# Reading a nanobody interface on an HD/PDEase domain protein

The surface this nanobody covers lies near the C-terminus of its target, an HD/PDEase domain-containing protein from the TACK group of archaea. It combines helices bearing hydrophobic and charged side chains with the loop that ends the chain. Every structure and outcome here is computed, with binding judged from predicted interfaces rather than measured.

Target sequence: MDPRLIEAINKIRDESLKEAVLDLVKEPSLNLSGALYEGLRVEDSPASLSRHHSYPGGLLEHILSTLRIALTLCDCVEEIYHGKVNRDLVIAGVILHDILKPLMYVARDDGGYKSSPLSERVDHLTLITSELVRRGLPLEIVHVVCAHHGDAGPISPKTLEALICHVADVADSTLNGKVLRAAKYLIKEVTGQPVEVIDSKTAFELVHLKAKEGWEGVREALTGSNLMEE

Starting nanobody: QLQLVESGGGLVQAGGSMRLSCAASGSSTSFASGWHRQAPGKQRELVAAINDYGPFYDDSVKGRFTISRDNTKNTVYLQMNSLKVEDTAVYYCARKDSILKDAKTYWGQGTQVTVSS

Computed backbone of the complex, before any changes:
């Protein structure tokens, strides 16, 4: 398990909730009627097929980035708006809502992903919500997870914690998704080779480079004699 | 810390072939890898480079040299065919872990290639 994820879980003060989160994160698998469903490892999984974080390890990056955004929103609520927020629910909600996504995907030979057979019948949010209910977790955390997709999901956020988790998720997925789309476009236009998968570091560097040096800078960096230029 | 170790250099007659290898240890992340060379009294020059989008070759070596890599061994190769006396130089392996020009370039210690007539 990634040390940064362990560190985040350890910030949960409620020991019962912390233990429940650790148990789910340690082995994200599902037993349905005696059939065991195992997915990708969390550290190898994307967070979506193509929209955002669609690369190996994208799920973990999405969780960690969303958590930072969510905790910053908690700071704003407390320090600027003088409200109250239960940070344990926010941390748990961000981590848990996507933790079963590795079951939704299988790797392709080209380094991309496709839907798993399980995902054709049930979505990850339904699975994690059902699992939380089966394990007897409090209504507050079940709601935060269930409401994570906002108005597009089965129930709108009815608590400040659920709203914070939803807003943070949209912010991170939008940022990453637009950067990936832009980077793939830049590579295709410069090299003529469509790109199925690109890592986040290269994608963000390409967008930065385009802004700084324009199309010529991107071309020289990807295909020209300047590949190794200092 | 990343370390690059070249091997495969030596003495070869003109028209001959030689294969250089560059193994990396430490960090595994690489955006691009390349080979440079420096003849006595001359500036270091890029010979070939490679990333995910293909190789690049200096005009002086096109058709004679082939750069390749094996990501499972974290190793970059330079196959040098139809060698000429003017290919005599110290060959340096280089690597960048970023697309950005101001990113650090990591260098090997170099390996001598001598082409005799």
């Amino acid at each position: 398990m990634d040390p940064r994820l362990i560190e985040a879980i350890n910030k949960i003060r409620d020991e019962s909730l912390k233990e429940a989160v650790l148990d789910l994160v340690k082995e994200p698998s599902l037993n349905l009627s005696g059939a065991l469903y195992e997915g990708l490892r969390v550290e190898d999984s994307p967070a979506s097929l193509s929209r955002h974080h669609s690369y190996p390890g994208g799920l973990l990056e999405h969780i960690l980035s969303t958590l930072r955004i969510a905790l910053t929103l908690c700071d704003c609520v407390e320090e600027i708006y003088h409200g109250k927020v239960n940070r344990d629910l926010v941390i748990a909600g961000v981590i848990l809502h996507d933790i079963l996504k590795p079951l939704m995907y299988v790797a392709r030979d080209d380094g991309g992903y496709k839907s798993s057979p399980l995902s054709e019948r049930v979505d990850h949010l339904t699975l994690i919500t059902s699992e939380l209910v089966r394990r007897g977790l409090p209504l507050e955390i079940v709601h935060v997870v269930c409401a994570h997709h906002g108005d597009a999901g089965p129930i709108s956020p009815k608590t400040l914690e659920a709203l914070i988790c939803h807003v943070a998720d949209v912010a991170d997925s939008t940022l990453n998704g637009k950067v990936l789309r832009a980077a793939k476009y830049l590579i295709k236009e410069v090299t003529g080779q469509p790109v199925e998968v690109i890592d986040s570091k290269t994608a963000f560097e390409l967008v930065h480079l385009k802004a700084k040096e324009g199309w010529e800078g991107v071309r020289e960096a990807l295909t020209g004699s300047n590949l190794m230029e200092e | 810390q990343l370390q690059l170790v070249e091997s495969g250099g030596g003495l070869v007659q003109a028209g001959g072939s030689m294969r250089l290898s560059c193994a990396a240890s430490g960090s595994s992340t690489s955006f691009a890898s390349g080979w440079h060379r420096q003849a006595p009294g001359k500036q270091r020059e890029l010979v070939a480079a490679i990333n995910d989008y293909g190789p690049f070759y200096d005009d002086s070596v096109k058709g004679r040299f082939t750069i390749s890599r094996d990501n499972t061994k974290n190793t970059v190769y330079l196959q040098m065919n139809s060698l000429k006396v003017e290919d005599t130089a110290v060959y340096y392996c280089a690597r960048k872990d970023s697309i950005l020009k101001d990113a650090k370039t990591y260098w090997g210690q170099g390996t001598q290639v001598t082409v005799s007539s």

Residues are numbered sequentially along each chain, without an antibody numbering scheme. In the starting model, the binder's CDR2 loop sets Y53 against target I187, T191 and L222. CDR3 runs along the target helix carrying K201, E205 and L209, while binder framework residues H36 and L46 meet the target's tail around M228. Each variant is made from, and compared with, the best design so far, called the parent.

## 1. What does N51T do in CDR2?

Result: N51T makes the nanobody more likely to bind, by the model, and is carried forward.

The asparagine hydrogen bonds to the backbone of target L222 and rests against target L227. Threonine keeps that bond and packs against L222 itself. Its hydroxyl and methyl groups may suit the site by offering polar and nonpolar contact to the same residue.

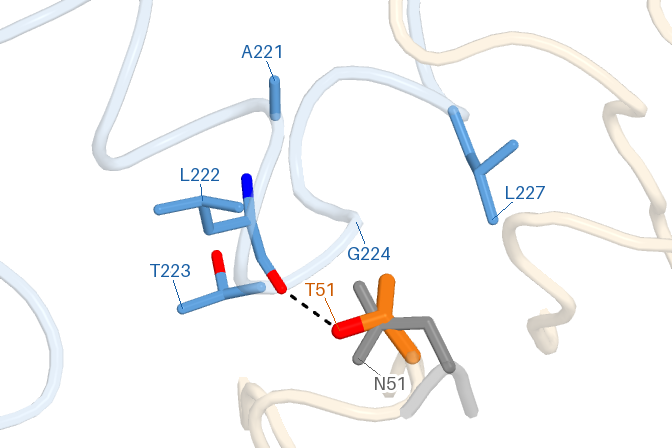
N51T near target L222 and L227, with the old side chain gray, the new one orange and target residues blue. Dashes in these pictures mark polar contacts in a single prediction; only those that persist from model to model count as bonds in the text.

## 2. How does isoleucine fare at position 53?

Result: With Y53I, predicted binding becomes far less likely, and the parent stays.

Binder Y53 lies against target I187, T191 and L222, a largely hydrophobic patch. The variant cannot be placed on the target with confidence, so there are no new contacts to compare. A short, branched side chain may be a poor substitute for a broad ring.

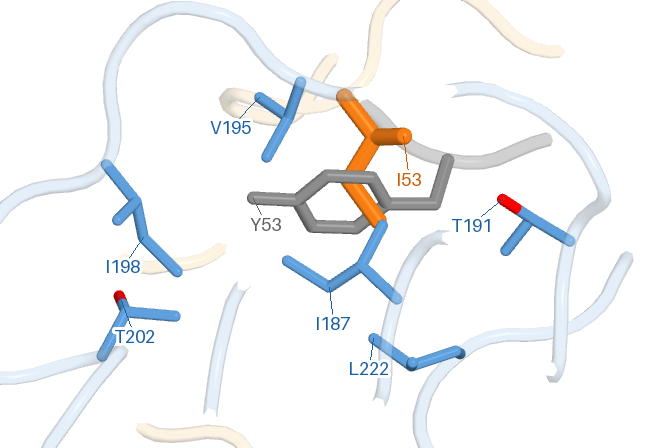
Y53I beside the target patch that includes I187, T191 and L222.

## 3. What happens when A32 in CDR1 grows?

Result: The A32I variant is less likely to bind, by the model, so alanine remains.

Alanine only grazes target L227, whereas isoleucine presses on both G224 and L227. Meanwhile, binder T51 loses its packing against target L222. The added bulk appears to make its own contacts at the expense of CDR2's fit.

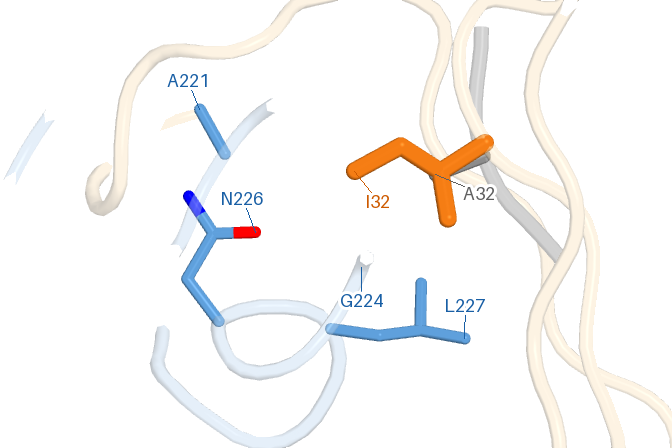
A32I next to target G224 and L227.

## 4. What follows from removing the methyl group of A49?

Result: A49G lowers the modelled likelihood of binding and is set aside.

In the parent, binder A49 sits against target G224. Glycine leaves only faint contact with target T223, G224 and L227. The methyl group probably fills a small space against the tail, and glycine may also loosen the binder's backbone.

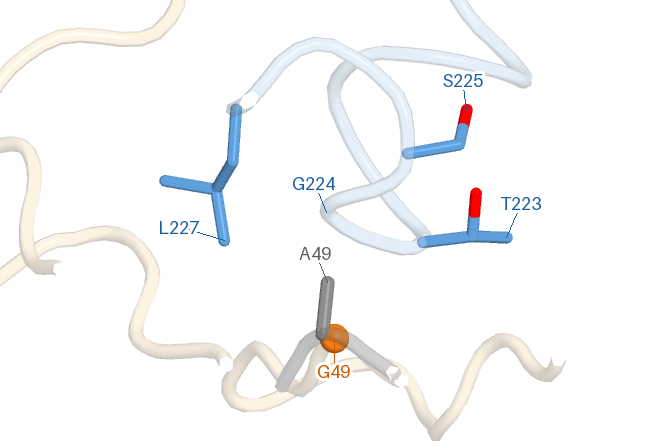
A49G facing target T223, G224, S225 and L227.

## 5. What does replacing proline 55 do?

Result: The model rates P55T as more likely to bind, and this variant becomes the parent.

Proline and threonine both just brush target T223. The difference appears next door, where binder G54 gains a backbone-to-backbone hydrogen bond with target L222. Removing proline's ring plausibly frees CDR2 to line up with the target's main chain.

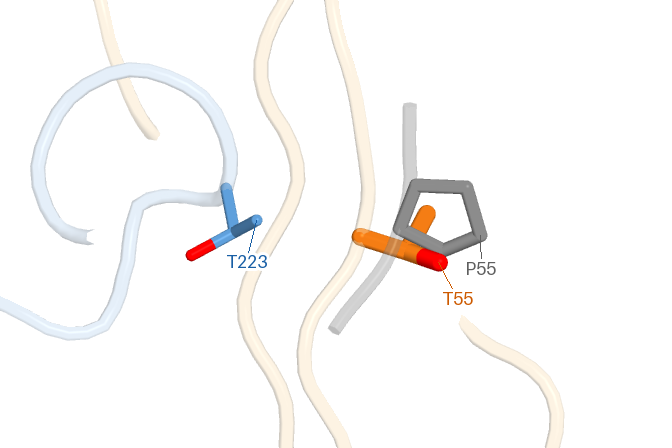
P55T alongside target T223.

## 6. How do T51V and G54R behave together?

Result: T51V with G54R is far less likely to bind, by the model, and neither is kept.

In the parent, both binder positions hydrogen bond to the backbone of target L222, and T51 also packs on that residue. The variant yields no reliable bound arrangement. Valine lacks threonine's hydroxyl, and arginine adds bulk while restricting the backbone, but the pair does not reveal which matters more.

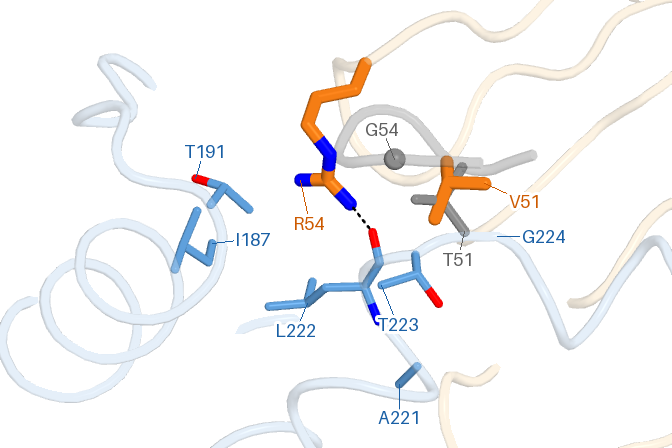
T51V and G54R around target A221, L222 and T223.

## 7. What comes of pairing T55S with K101R?

Result: Together, T55S and K101R raise the predicted likelihood of binding, and both pass into the parent.

Serine 55, like threonine, hardly meets target T223. In CDR3, K101 contacts target E213 and N226 and forms a salt bridge with E213, while arginine bridges to both E213 and E220. Its broad guanidinium group suits a pair of carboxylates, a plausible source of the gain, although neither mutation is tested alone.

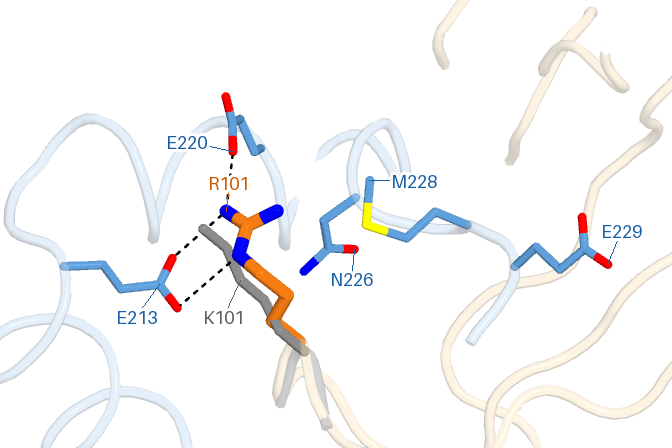
K101R near target E213, E220 and N226.

## 8. What does Y53I do in the company of F56Y?

Result: Combining Y53I with F56Y leaves the design far less likely to bind in the model. The parent is unchanged.

Isoleucine touches target I187 and L222, just as the parent's tyrosine does. Binder F56 lies against target T223 and S225, but Y56 only skims T223, and binder T51 loses its packing on L222. Either mutation could contribute, though the earlier Y53I outcome suggests that reaching the same neighbours does not replace a ring.

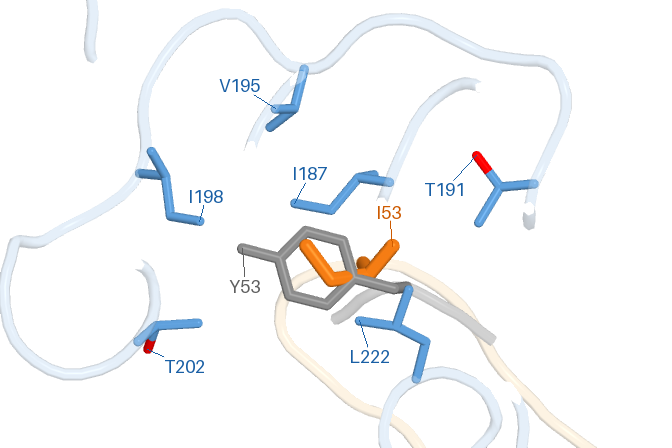
Y53I with target I187, L222 and their neighbours.

## 9. Does the side chain at position 97 matter?

Result: D97Q leaves the computed likelihood of binding about the same, and the parent keeps aspartate.

Both residues hydrogen bond to target K201 through the binder's backbone. That bond needs no particular side chain, which may explain why losing the negative charge makes little difference.

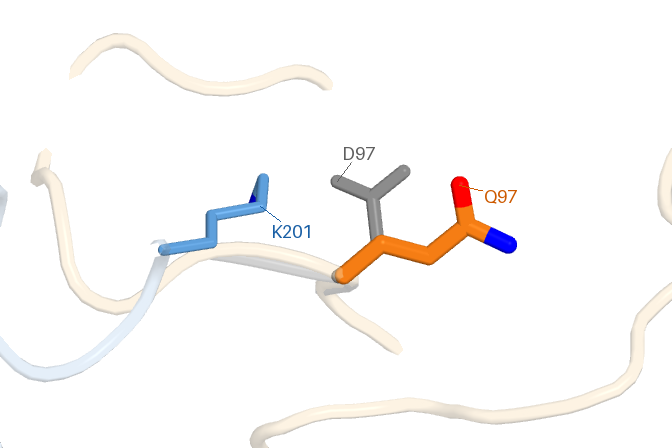
D97Q beside target K201.

## 10. What happens when I99 is trimmed to alanine?

Result: I99A is more likely to bind, according to the model, and becomes the new parent.

Isoleucine packs against target E205, L206 and L209. Alanine gives up that packing but retains the backbone hydrogen bonds to target E205 and N226. Elsewhere, binder F31 gains contact with target A221, binder Y53 with target V195, and binder L100 with target L209. The smaller residue seems to let the surrounding loops settle more closely.

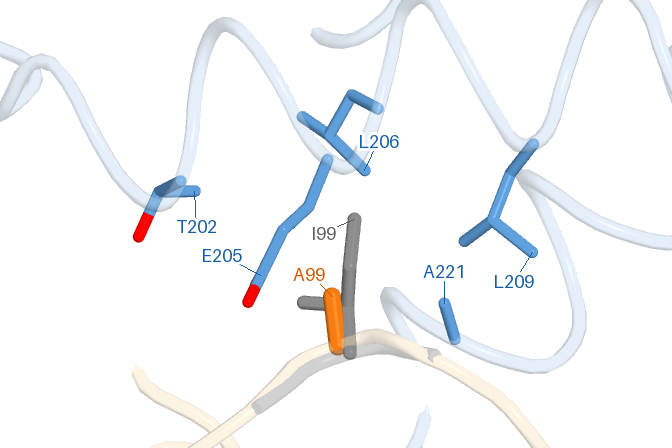
I99A opposite target E205, L206 and L209.

## 11. How does leucine fare at position 49?

Result: A49L makes binding far less likely in the prediction, so alanine stays.

Leucine extends the contact from target G224 to T223 and L227. Other contacts rearrange: binder L46 shifts from target S225 to G224, and binder F31 and F56 find new partners, but T51 loses both its hydrogen bond and its packing with target L222. Leucine probably wedges CDR2 out of position. Taken with A49G, this suggests a space about the size of a methyl group.

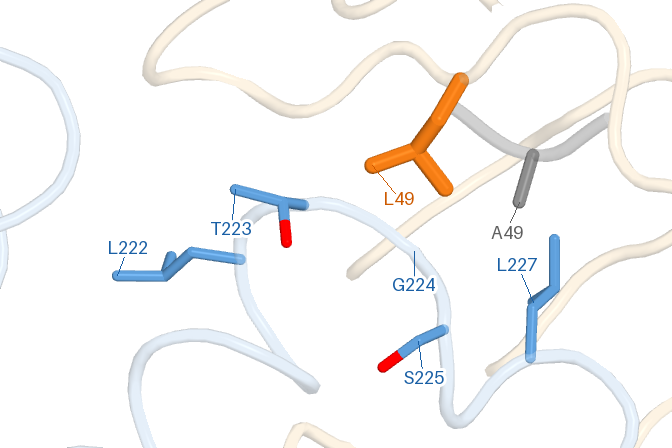
A49L against target T223, G224 and L227, with L222 nearby.

## 12. What does alanine do at position 53?

Result: By the model, Y53A is far less likely to bind, and it is dropped.

Tyrosine now spans target I187, V195 and L222, while alanine reaches only L222. The backbone bonds from binder G54 and F56 to target L222 and T223 also disappear, despite some new packing elsewhere. The ring may both cover the hydrophobic patch and hold the neighbouring backbone in register.

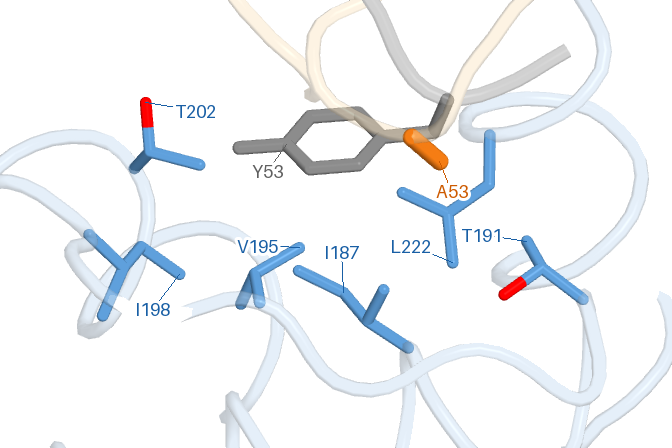
Y53A over target I187, V195 and L222.

## 13. What is the effect of A99V with L100N?

Result: The A99V and L100N pair reduces the predicted chance of binding, and the parent stands.

Valine keeps the backbone bonds and restores the packing that isoleucine had on target E205, L206 and L209. Binder L100 lies across target E205, H208 and L209, whereas asparagine scarcely reaches E205 and N226. Binder K96 also loses its hydrogen bond to the backbone of target N226. Renewed bulk at 99, lost hydrophobic contact at 100, or both could be responsible.

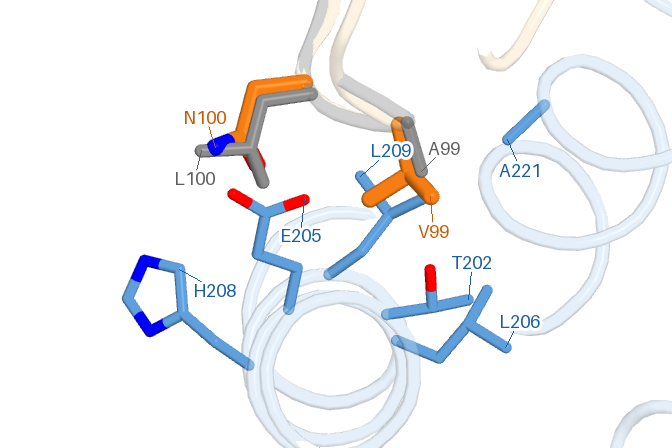
A99V and L100N along target E205, L206, H208 and L209.

## 14. How does phenylalanine compare with tyrosine at 53?

Result: Y53F is about as likely to bind as the parent, by the model, and tyrosine is retained.

Phenylalanine keeps contact with target I187 and L222 and exchanges V195 for T202. Set beside the isoleucine and alanine variants, this implies that the aromatic ring matters and the hydroxyl is dispensable.

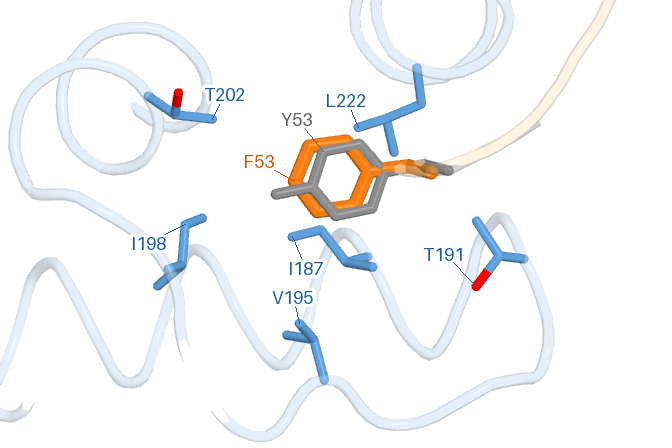
Y53F among target I187, V195, T202 and L222.

## What does this target want from a binder?

The best design overall is variant 10, carrying N51T, P55S, I99A and K101R. Its predicted interface is confident, and by the model it is far more likely to bind than the starting nanobody.

Final sequence: QLQLVESGGGLVQAGGSMRLSCAASGSSTSFASGWHRQAPGKQRELVAAITDYGSFYDDSVKGRFTISRDNTKNTVYLQMNSLKVEDTAVYYCARKDSALRDAKTYWGQGTQVTVSS

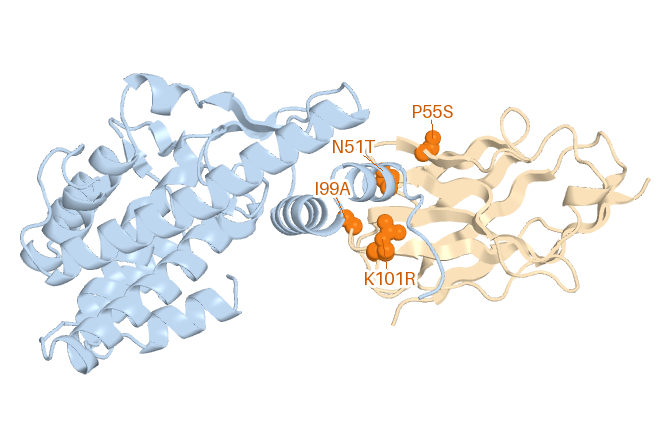
The final complex, with the target pale blue, the binder pale orange and side chains that differ from the start as orange spheres.

In CDR2, the predictions favor an aromatic ring at binder position 53, tyrosine or phenylalanine, over target I187 and L222. They also favor a close fit to the target's backbone: alanine at 49 against G224, threonine at 51 bonding to L222, and a small polar residue in place of proline at 55. Binder G54 and F56 add main-chain bonds to target L222 and T223, though neither is varied alone.

In CDR3, the favored design has alanine at 99, whose backbone bonds to target E205 and N226, leucine at 100 against the helix, and arginine at 101 between target E213 and E220. The evidence for the last two comes from paired mutations. Position 97 accepts aspartate or glutamine.

The predictions argue against losing the ring at 53, making 49 larger or smaller, and adding bulk at 32. Extra local packing is worth little here when it comes with the loss of CDR2's contacts to target L222.